# Redesigning a minibinder for RusA

The starting design is a 79-residue minibinder that lays a strand and a helix against the crossover junction endodeoxyribonuclease RusA from Planctomycetota.

Target sequence: MVMMLAYPPSVNHYWRHYRGRTVISREGRAFRKNVCALLGGGGPRKPPSGGRIALAMDAFPPDRRRRDLDNIQKPVLDALEHAGVYQDDSQIDLLVTRRREVVPGGRLEVDVTPLPLHRCPICGAGLN

Starting binder: NEEDEDYLKLLITVNVGGKQFVANRKLSKKDGTIKVEDGDEEILIRFKNHDLEIIKLAAAMVAFWLTGKPVDSVSVKRQ

The predicted pose of the binder on its target:
Amino acid sequence: MVMMLAYPPSVNHYWRHYRGRTVISREGRAFRKNVCALLGGGGPRKPPSGGRIALAMDAFPPDRRRRDLDNIQKPVLDALEHAGVYQDDSQIDLLVTRRREVVPGGRLEVDVTPLPLHRCPICGAGLN
Amino acid sequence: NEEDEDYLKLLITVNVGGKQFVANRKLSKKDGTIKVEDGDEEILIRFKNHDLEIIKLAAAMVAFWLTGKPVDSVSVKRQ
């Protein structure tokens, strides 16, 4: 499954703390809602019942500011789970994130692939 | 030593563009994260399990991204 998403918020702005609780921020709620809308409001069907998956992401930043890739991973995993792409992020055996060139407005390309694989979904290499 | 207890030692062999490359790599058992940098590009790889098939998949993806050439085969051996 391949998706094109808006560029995610940093994990530092995705959650906030309120009275000793961690809750999703306004920016985080907006991102979740945007992801659901981009996936057609009902989201794509997730892989069959809790199977293991590989998640690959190409991150196209909106500008040249320094943006750590590890700061966008958790927000994306949360938003995809909320949208019903998979049941739980513990299903993710492999998470790969690549920083790409700057594009106006930024974007994130996401590939969700069921495991096991006999061939790489990106390059077609045999894995046996 | 503490590296041996916290790491998997891997021998990775990649055939790409008609050439063979062999690398020794350590993968953290606690944090299976690898960062690869190439100019302005950065690849962050996080493993949540250490099955060799998963490591082969990551190696194939990285080799293709770094060389731009078809990856013919990948093998991974624990040492």

Binder residues 42–48 pair, backbone to backbone, with target residues 93–99. Alongside, the binder helix covers target Leu94 and Val96 and meets a target loop spanning Leu115 to Leu127. All structures and binding effects here are computed, not measured. Each design is compared with its parent, the best design so far.

## Design 1

Q: What does Trp65→Lys do in the binder helix?

A: It is predicted to be damaging. Tryptophan lies against target Val96, Arg98 and Ile122, whereas lysine finds no lasting partner. A flexible, charged chain probably cannot replace the broad ring.

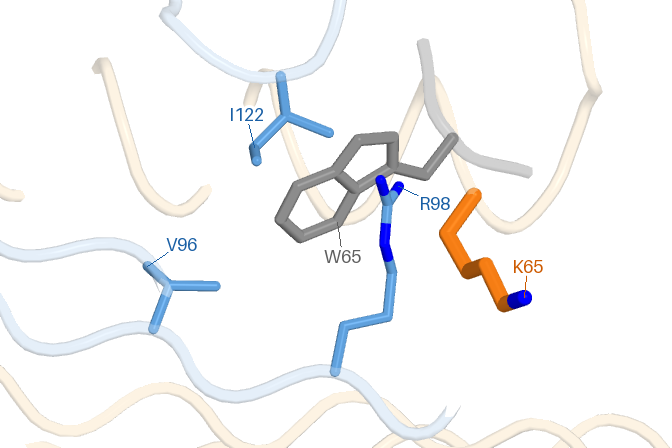
Trp65→Lys, with the old side chain gray, the new one orange, and target Val96, Arg98 and Ile122 blue. Throughout, dashed lines are the polar contacts of just the one model drawn; the text goes by what most predictions agree on, which may be fewer bonds.

## Design 2

Q: How does Phe47→Tyr/Leu57→Tyr fare, in strand and helix respectively?

A: The calculation disfavors it. Position 47 loosens against target Leu94. Tyr57 hydrogen-bonds to the backbone of target Leu117 but gives up leucine's contact with target Cys120. Either change could be responsible.

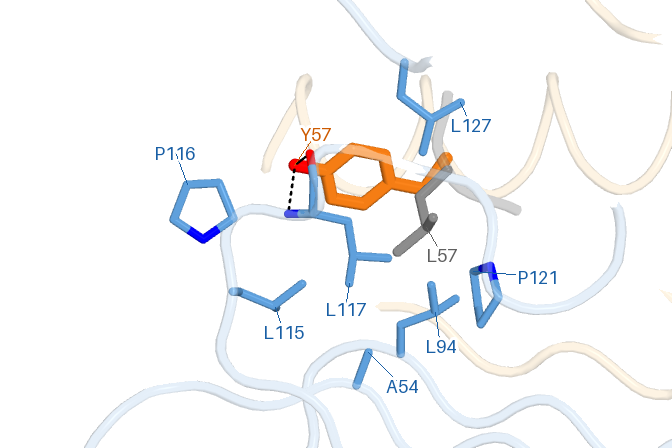
Leu57→Tyr with target Leu94, Leu115, Pro116, Leu117 and Leu127.

## Design 3

Q: What follows from Arg46→Gly in the pairing strand?

A: The change is predicted to be neutral, and the parent stays. Both residues hydrogen-bond to target Leu95 through the backbone, which requires no side chain.

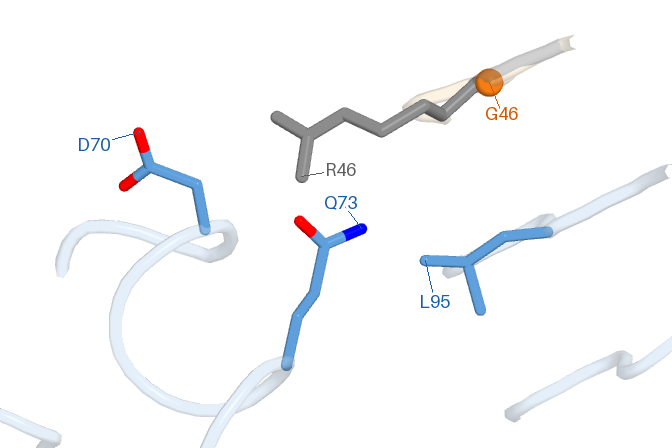
Arg46→Gly with target Asp70, Gln73 and Leu95.

## Design 4

Q: What about Glu41→Gln/Ile45→Gln in the same strand?

A: The pair is computed to be strongly unfavorable. In the parent, Glu41 only grazes target Arg99, while Ile45 rests on target Val96. Losing that nonpolar contact may matter, but the changes are not separated and the design cannot be placed reliably.

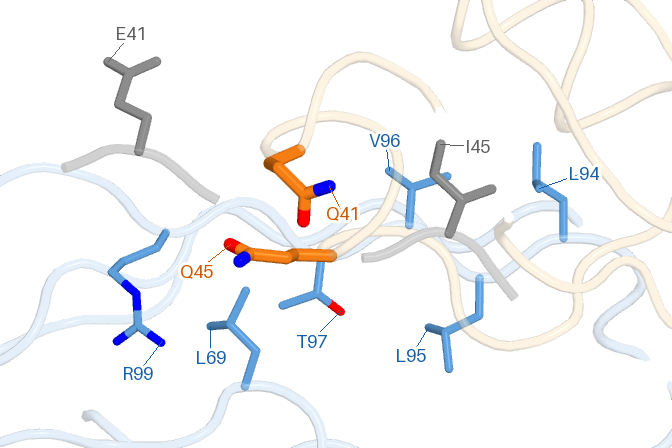
Glu41→Gln/Ile45→Gln laid onto the parent's pose, with target Leu94, Val96 and Arg99.

## Design 5

Q: How does the helix respond to Leu57→Gln?

A: The predicted effect is deleterious. Leucine nestles among target Leu94, Leu117, Cys120 and Leu127. Glutamine touches target Pro116 and Leu117, hydrogen-bonding to the latter's backbone, which apparently does not repay the lost hydrophobic packing.

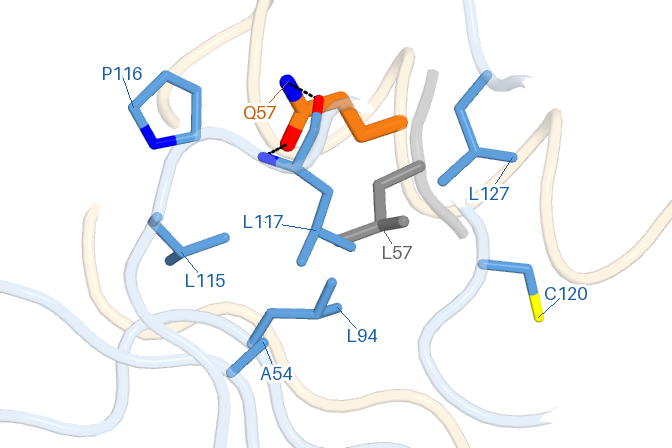
Leu57→Gln with target Leu94, Leu117, Cys120 and Leu127.

## Design 6

Q: What does Asp72→Glu do in the strand after the helix?

A: It is predicted to be advantageous, and this design becomes the parent. The side chain lengthens and keeps its charge. Neither residue touches the target consistently, so the contacts do not explain the gain.

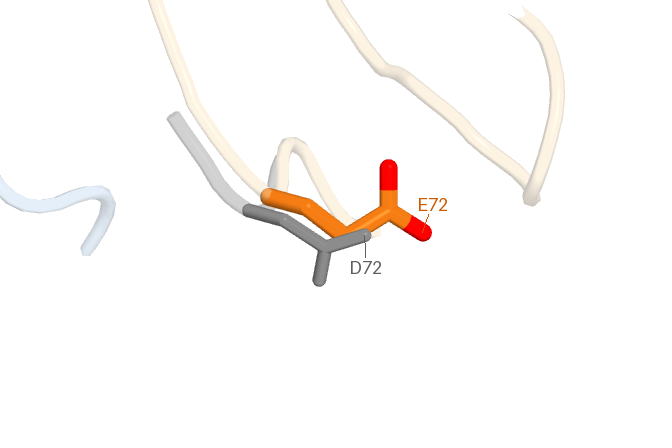
Asp72→Glu, with no target residue near enough to draw.

## Design 7

Q: How does Ala60→Tyr/Trp65→Glu fare in the helix?

A: It is disfavored by the calculation. Position 60 trades target Cys120 for Cys123 and Ala125. Glu65 leaves target Val96 and Arg98 and only skims Ile122. Added bulk, the lost tryptophan ring, or both may be at fault.

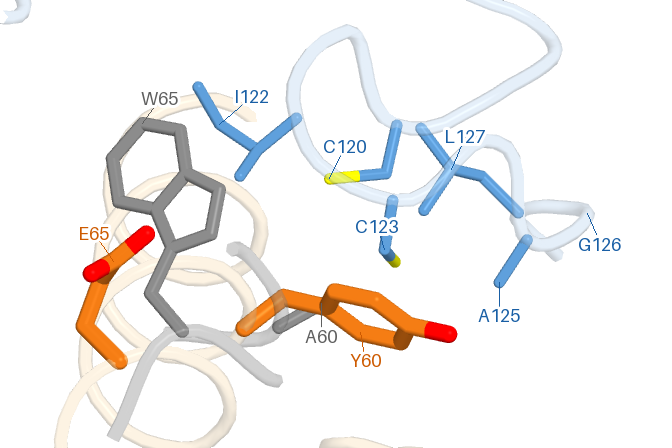
Ala60→Tyr/Trp65→Glu, the parent laid onto the new pose, with target Cys120, Ile122, Cys123 and Ala125.

## Design 8

Q: What does Leu57→Gln do now that the parent carries Glu72?

A: It is predicted to be severely damaging. Of leucine's target partners, glutamine keeps only Leu117, again with a backbone hydrogen bond. Binder Ala60 and Val71 also lose target Cys120 and Cys123 respectively, suggesting wider loosening along the loop.

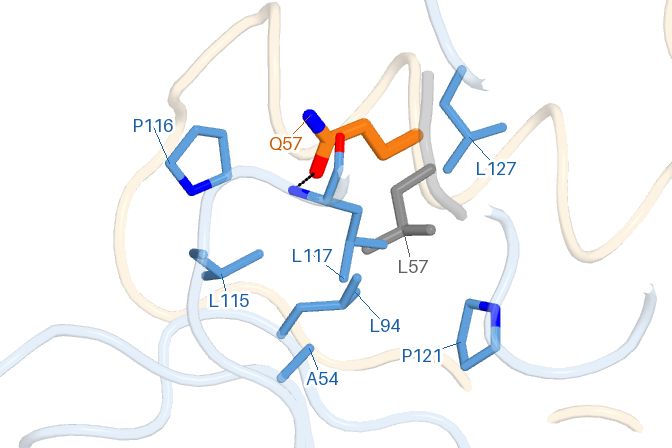
Leu57→Gln with target Leu94, Leu117 and Leu127.

## Design 9

Q: What is the effect of Ala58→Gly in the helix?

A: It is computed to be unfavorable. Alanine's methyl group sits against target Leu94, which glycine scarcely reaches. Glycine may also make the helix less stable.

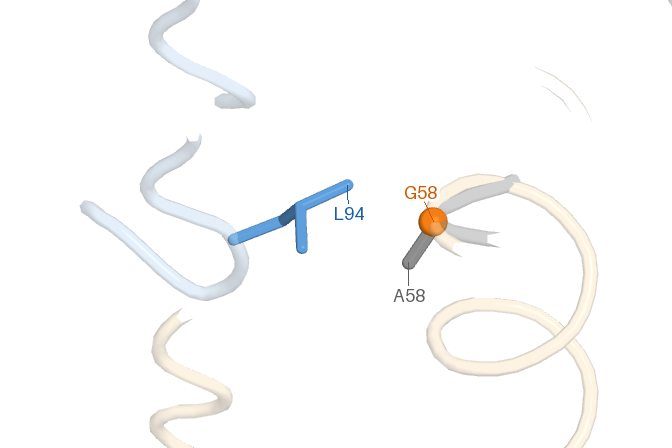
Ala58→Gly beside target Leu94.

## Design 10

Q: How does Trp65→Lys fare on the Glu72 parent?

A: The calculation disfavors it. Lysine here forms a salt bridge with target Asp58 and stays against Arg98, but loses target Val96 and Ile122. The charge pair seems a poor substitute for nonpolar coverage.

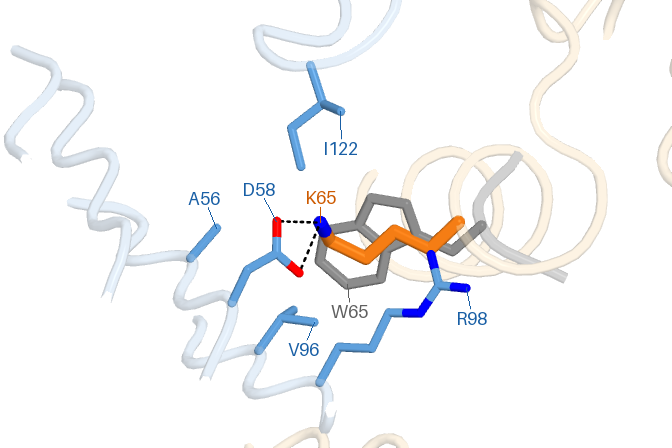
Trp65→Lys with target Asp58, Val96, Arg98 and Ile122.

## Design 11

Q: What comes of Asp38→Val/Ile54→Leu?

A: The pair is predicted to be tolerated, with no clear gain, and is not kept. Strand position 38 has no lasting target contact either way. In the helix, Leu54 retains target Asp93 but loses Leu94 and Leu115, hinting at some latitude there.

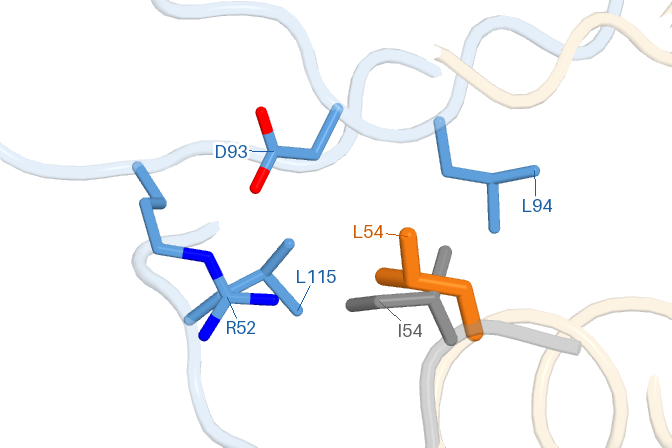
Ile54→Leu with target Arg52, Asp93, Leu94 and Leu115.

## Design 12

Q: What does Ile43→His/Lys48→Tyr do in the pairing strand and adjoining loop?

A: It is predicted to be highly deleterious. In the parent, Ile43 leans on target Arg98, and Lys48 pairs with the backbone of target Asp93. The rings may disturb this pairing, but no dependable arrangement emerges, and neither change can be singled out.

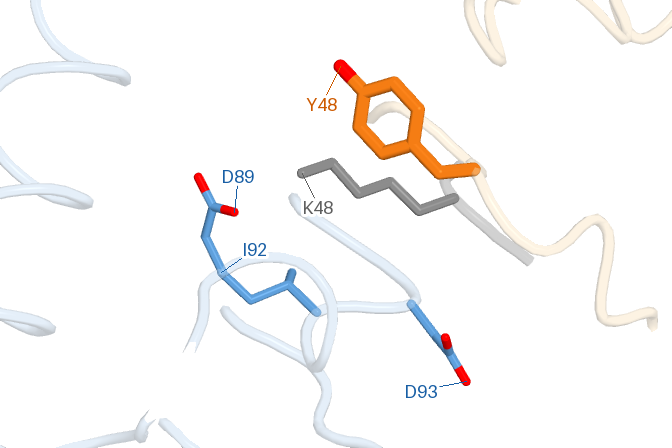
Lys48→Tyr laid onto the parent's pose, with target Asp89, Ile92 and Asp93.

## Design 13

Q: And Trp65→Lys/Thr67→Ser, both in the helix?

A: This design is strongly disfavored by the calculation. Lys65 holds none of tryptophan's target contacts, and position 67 has no steady partner before or after. The loss fits the earlier lysine designs, though serine's share is unknown.

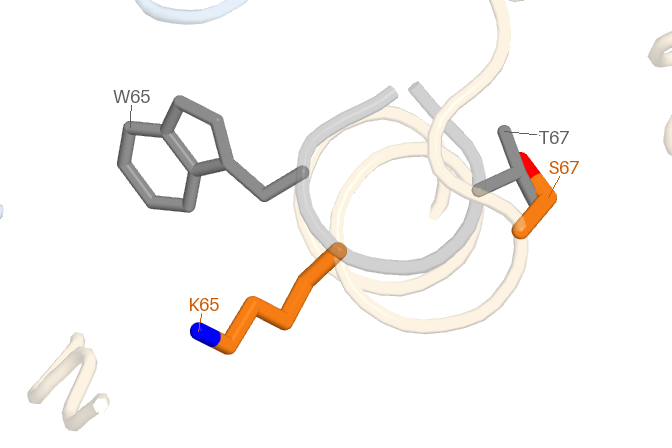
Trp65→Lys/Thr67→Ser, the parent laid onto the new pose, with no target residue near enough to draw.

## Design 14

Q: How does the helix take Leu57→Gln/Phe64→Tyr?

A: The result is computed to be very unfavorable. Gln57 loses target Leu94 and Cys120, while Tyr64 keeps phenylalanine's contacts with target Ile122 and Cys123. Design 8 suggests that glutamine alone could account for the drop.

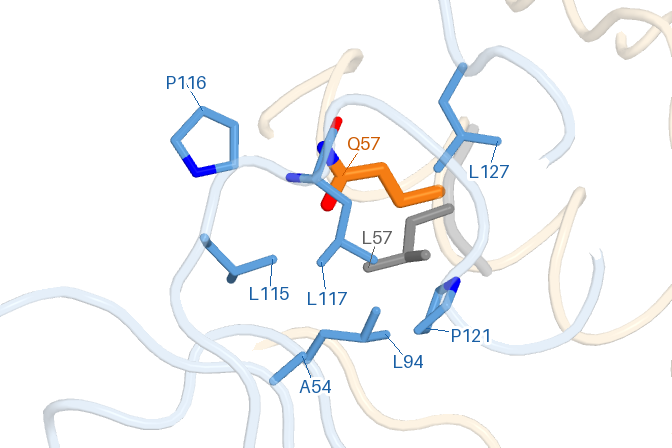
Leu57→Gln with target Leu94, Leu117 and Leu127.

## Design 15

Q: What happens with Arg46→Gly/Met61→Ile, in strand and helix respectively?

A: The pair is predicted to be beneficial, and both changes join the parent. Gly46 sheds side-chain contact with target Leu95 but keeps the backbone bond. Position 61 exchanges target Pro121 for Val96 while retaining Ile122, and binder Trp65 gains target Ala56. Branched isoleucine may fit better between the target's strand and loop. That would agree with glycine's neutral showing in design 3, but Ile61 is not tested alone.

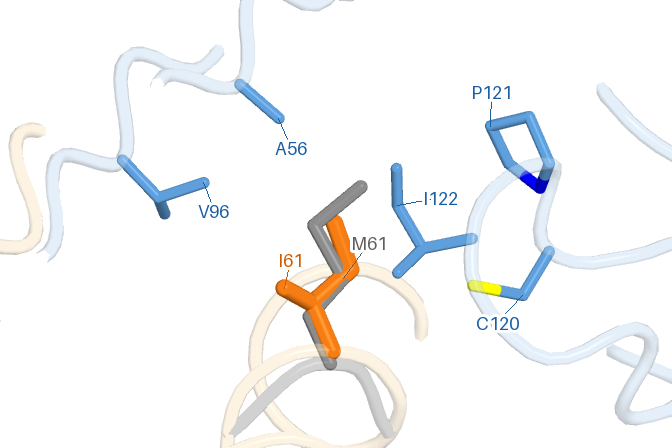
Met61→Ile with target Ala56, Val96, Pro121 and Ile122.

## Design 16

Q: What does Leu57→Gln do alongside binder Gly46 and Ile61?

A: The calculation strongly disfavors it. Glutamine again bonds to the backbone of target Leu117 while abandoning Leu94, Cys120 and Leu127. This hydrophobic patch still appears to need a nonpolar partner.

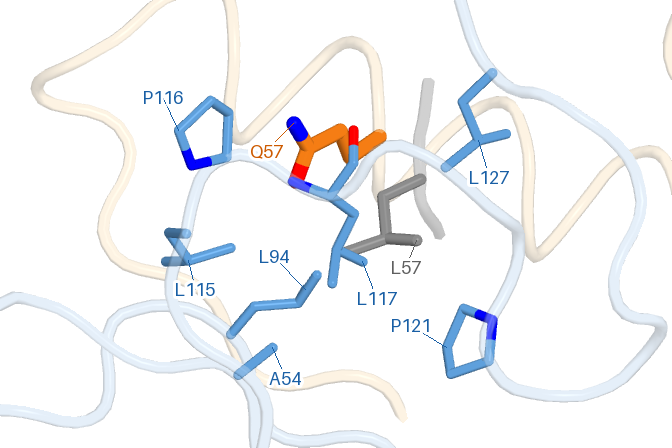
Leu57→Gln with target Leu94, Leu117 and Leu127.

## Design 17

Q: How does Ala58→Gly fare on this parent?

A: It is predicted to be damaging. Contact with target Leu94 fades at both position 58 and binder Ile54, and binder Ala60 loses target Cys120. The methyl group probably helps seat the helix.

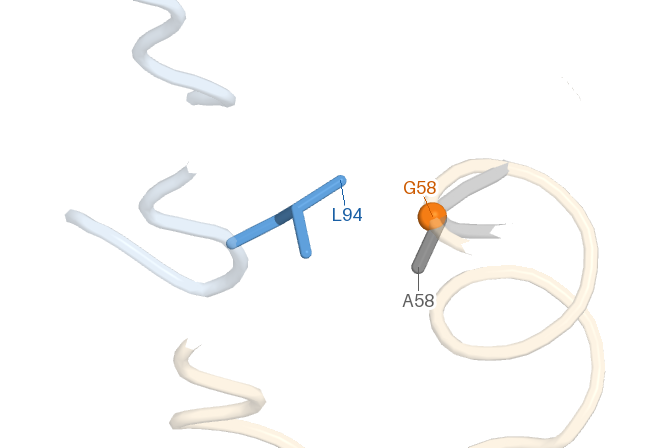
Ala58→Gly beside target Leu94.

## Design 18

Q: What does Ala60→Glu do in the helix?

A: It is computed to be highly unfavorable. Alanine fits against target Cys120, whereas glutamate merely brushes it and target Cys123, Ala125 and Leu127. This close, largely nonpolar spot seems ill suited to a longer, charged chain.

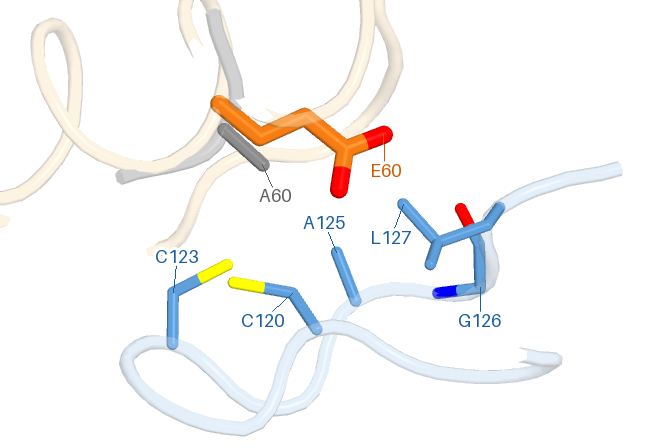
Ala60→Glu with target Cys120, Cys123, Ala125 and Leu127.

## What the target asks of a binder

Design 15 is the best overall. It carries Arg46→Gly/Met61→Ile/Asp72→Glu, has a confidently modelled interface, and is strongly favored over the start by the calculation.

Final binder: NEEDEDYLKLLITVNVGGKQFVANRKLSKKDGTIKVEDGDEEILIGFKNHDLEIIKLAAAIVAFWLTGKPVESVSVKRQ

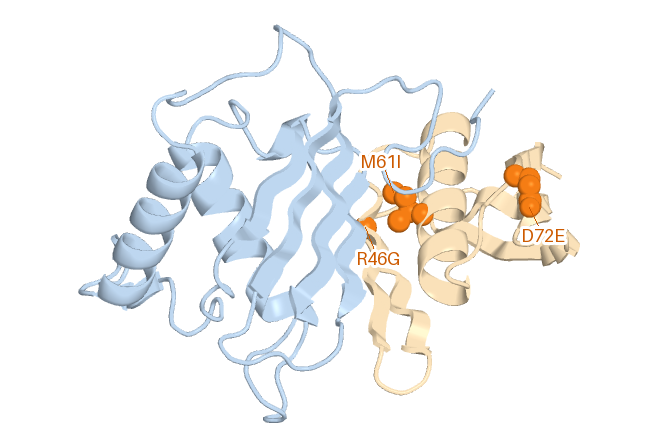
The final complex, with the target pale blue, the binder pale orange, and the changes at 46, 61 and 72 as orange spheres.

The predictions favor a binder strand paired with target residues 93–99. Along it, binder Glu42 forms a salt bridge with target Arg99, and binder Ile43, Leu44, Ile45 and Phe47 supply nonpolar contacts, though their individual importance is untested. Position 46 needs only its backbone. Away from the interface, glutamate is preferred to aspartate at 72 for unexplained reasons.

On the binder helix, the predictions favor leucine at 57 for the patch around target Leu94 and Cys120, and small alanines at 58 and 60. They also favor covering target Val96 and Ile122 with tryptophan at 65, accompanied in the best design by isoleucine at 61 and phenylalanine at 64. They argue against glutamine at 57, glycine at 58, charge at 60 or 65, and possibly bulk at 60. In these designs, a new hydrogen bond at 57 or salt bridge at 65 does not make up for lost hydrophobic contact.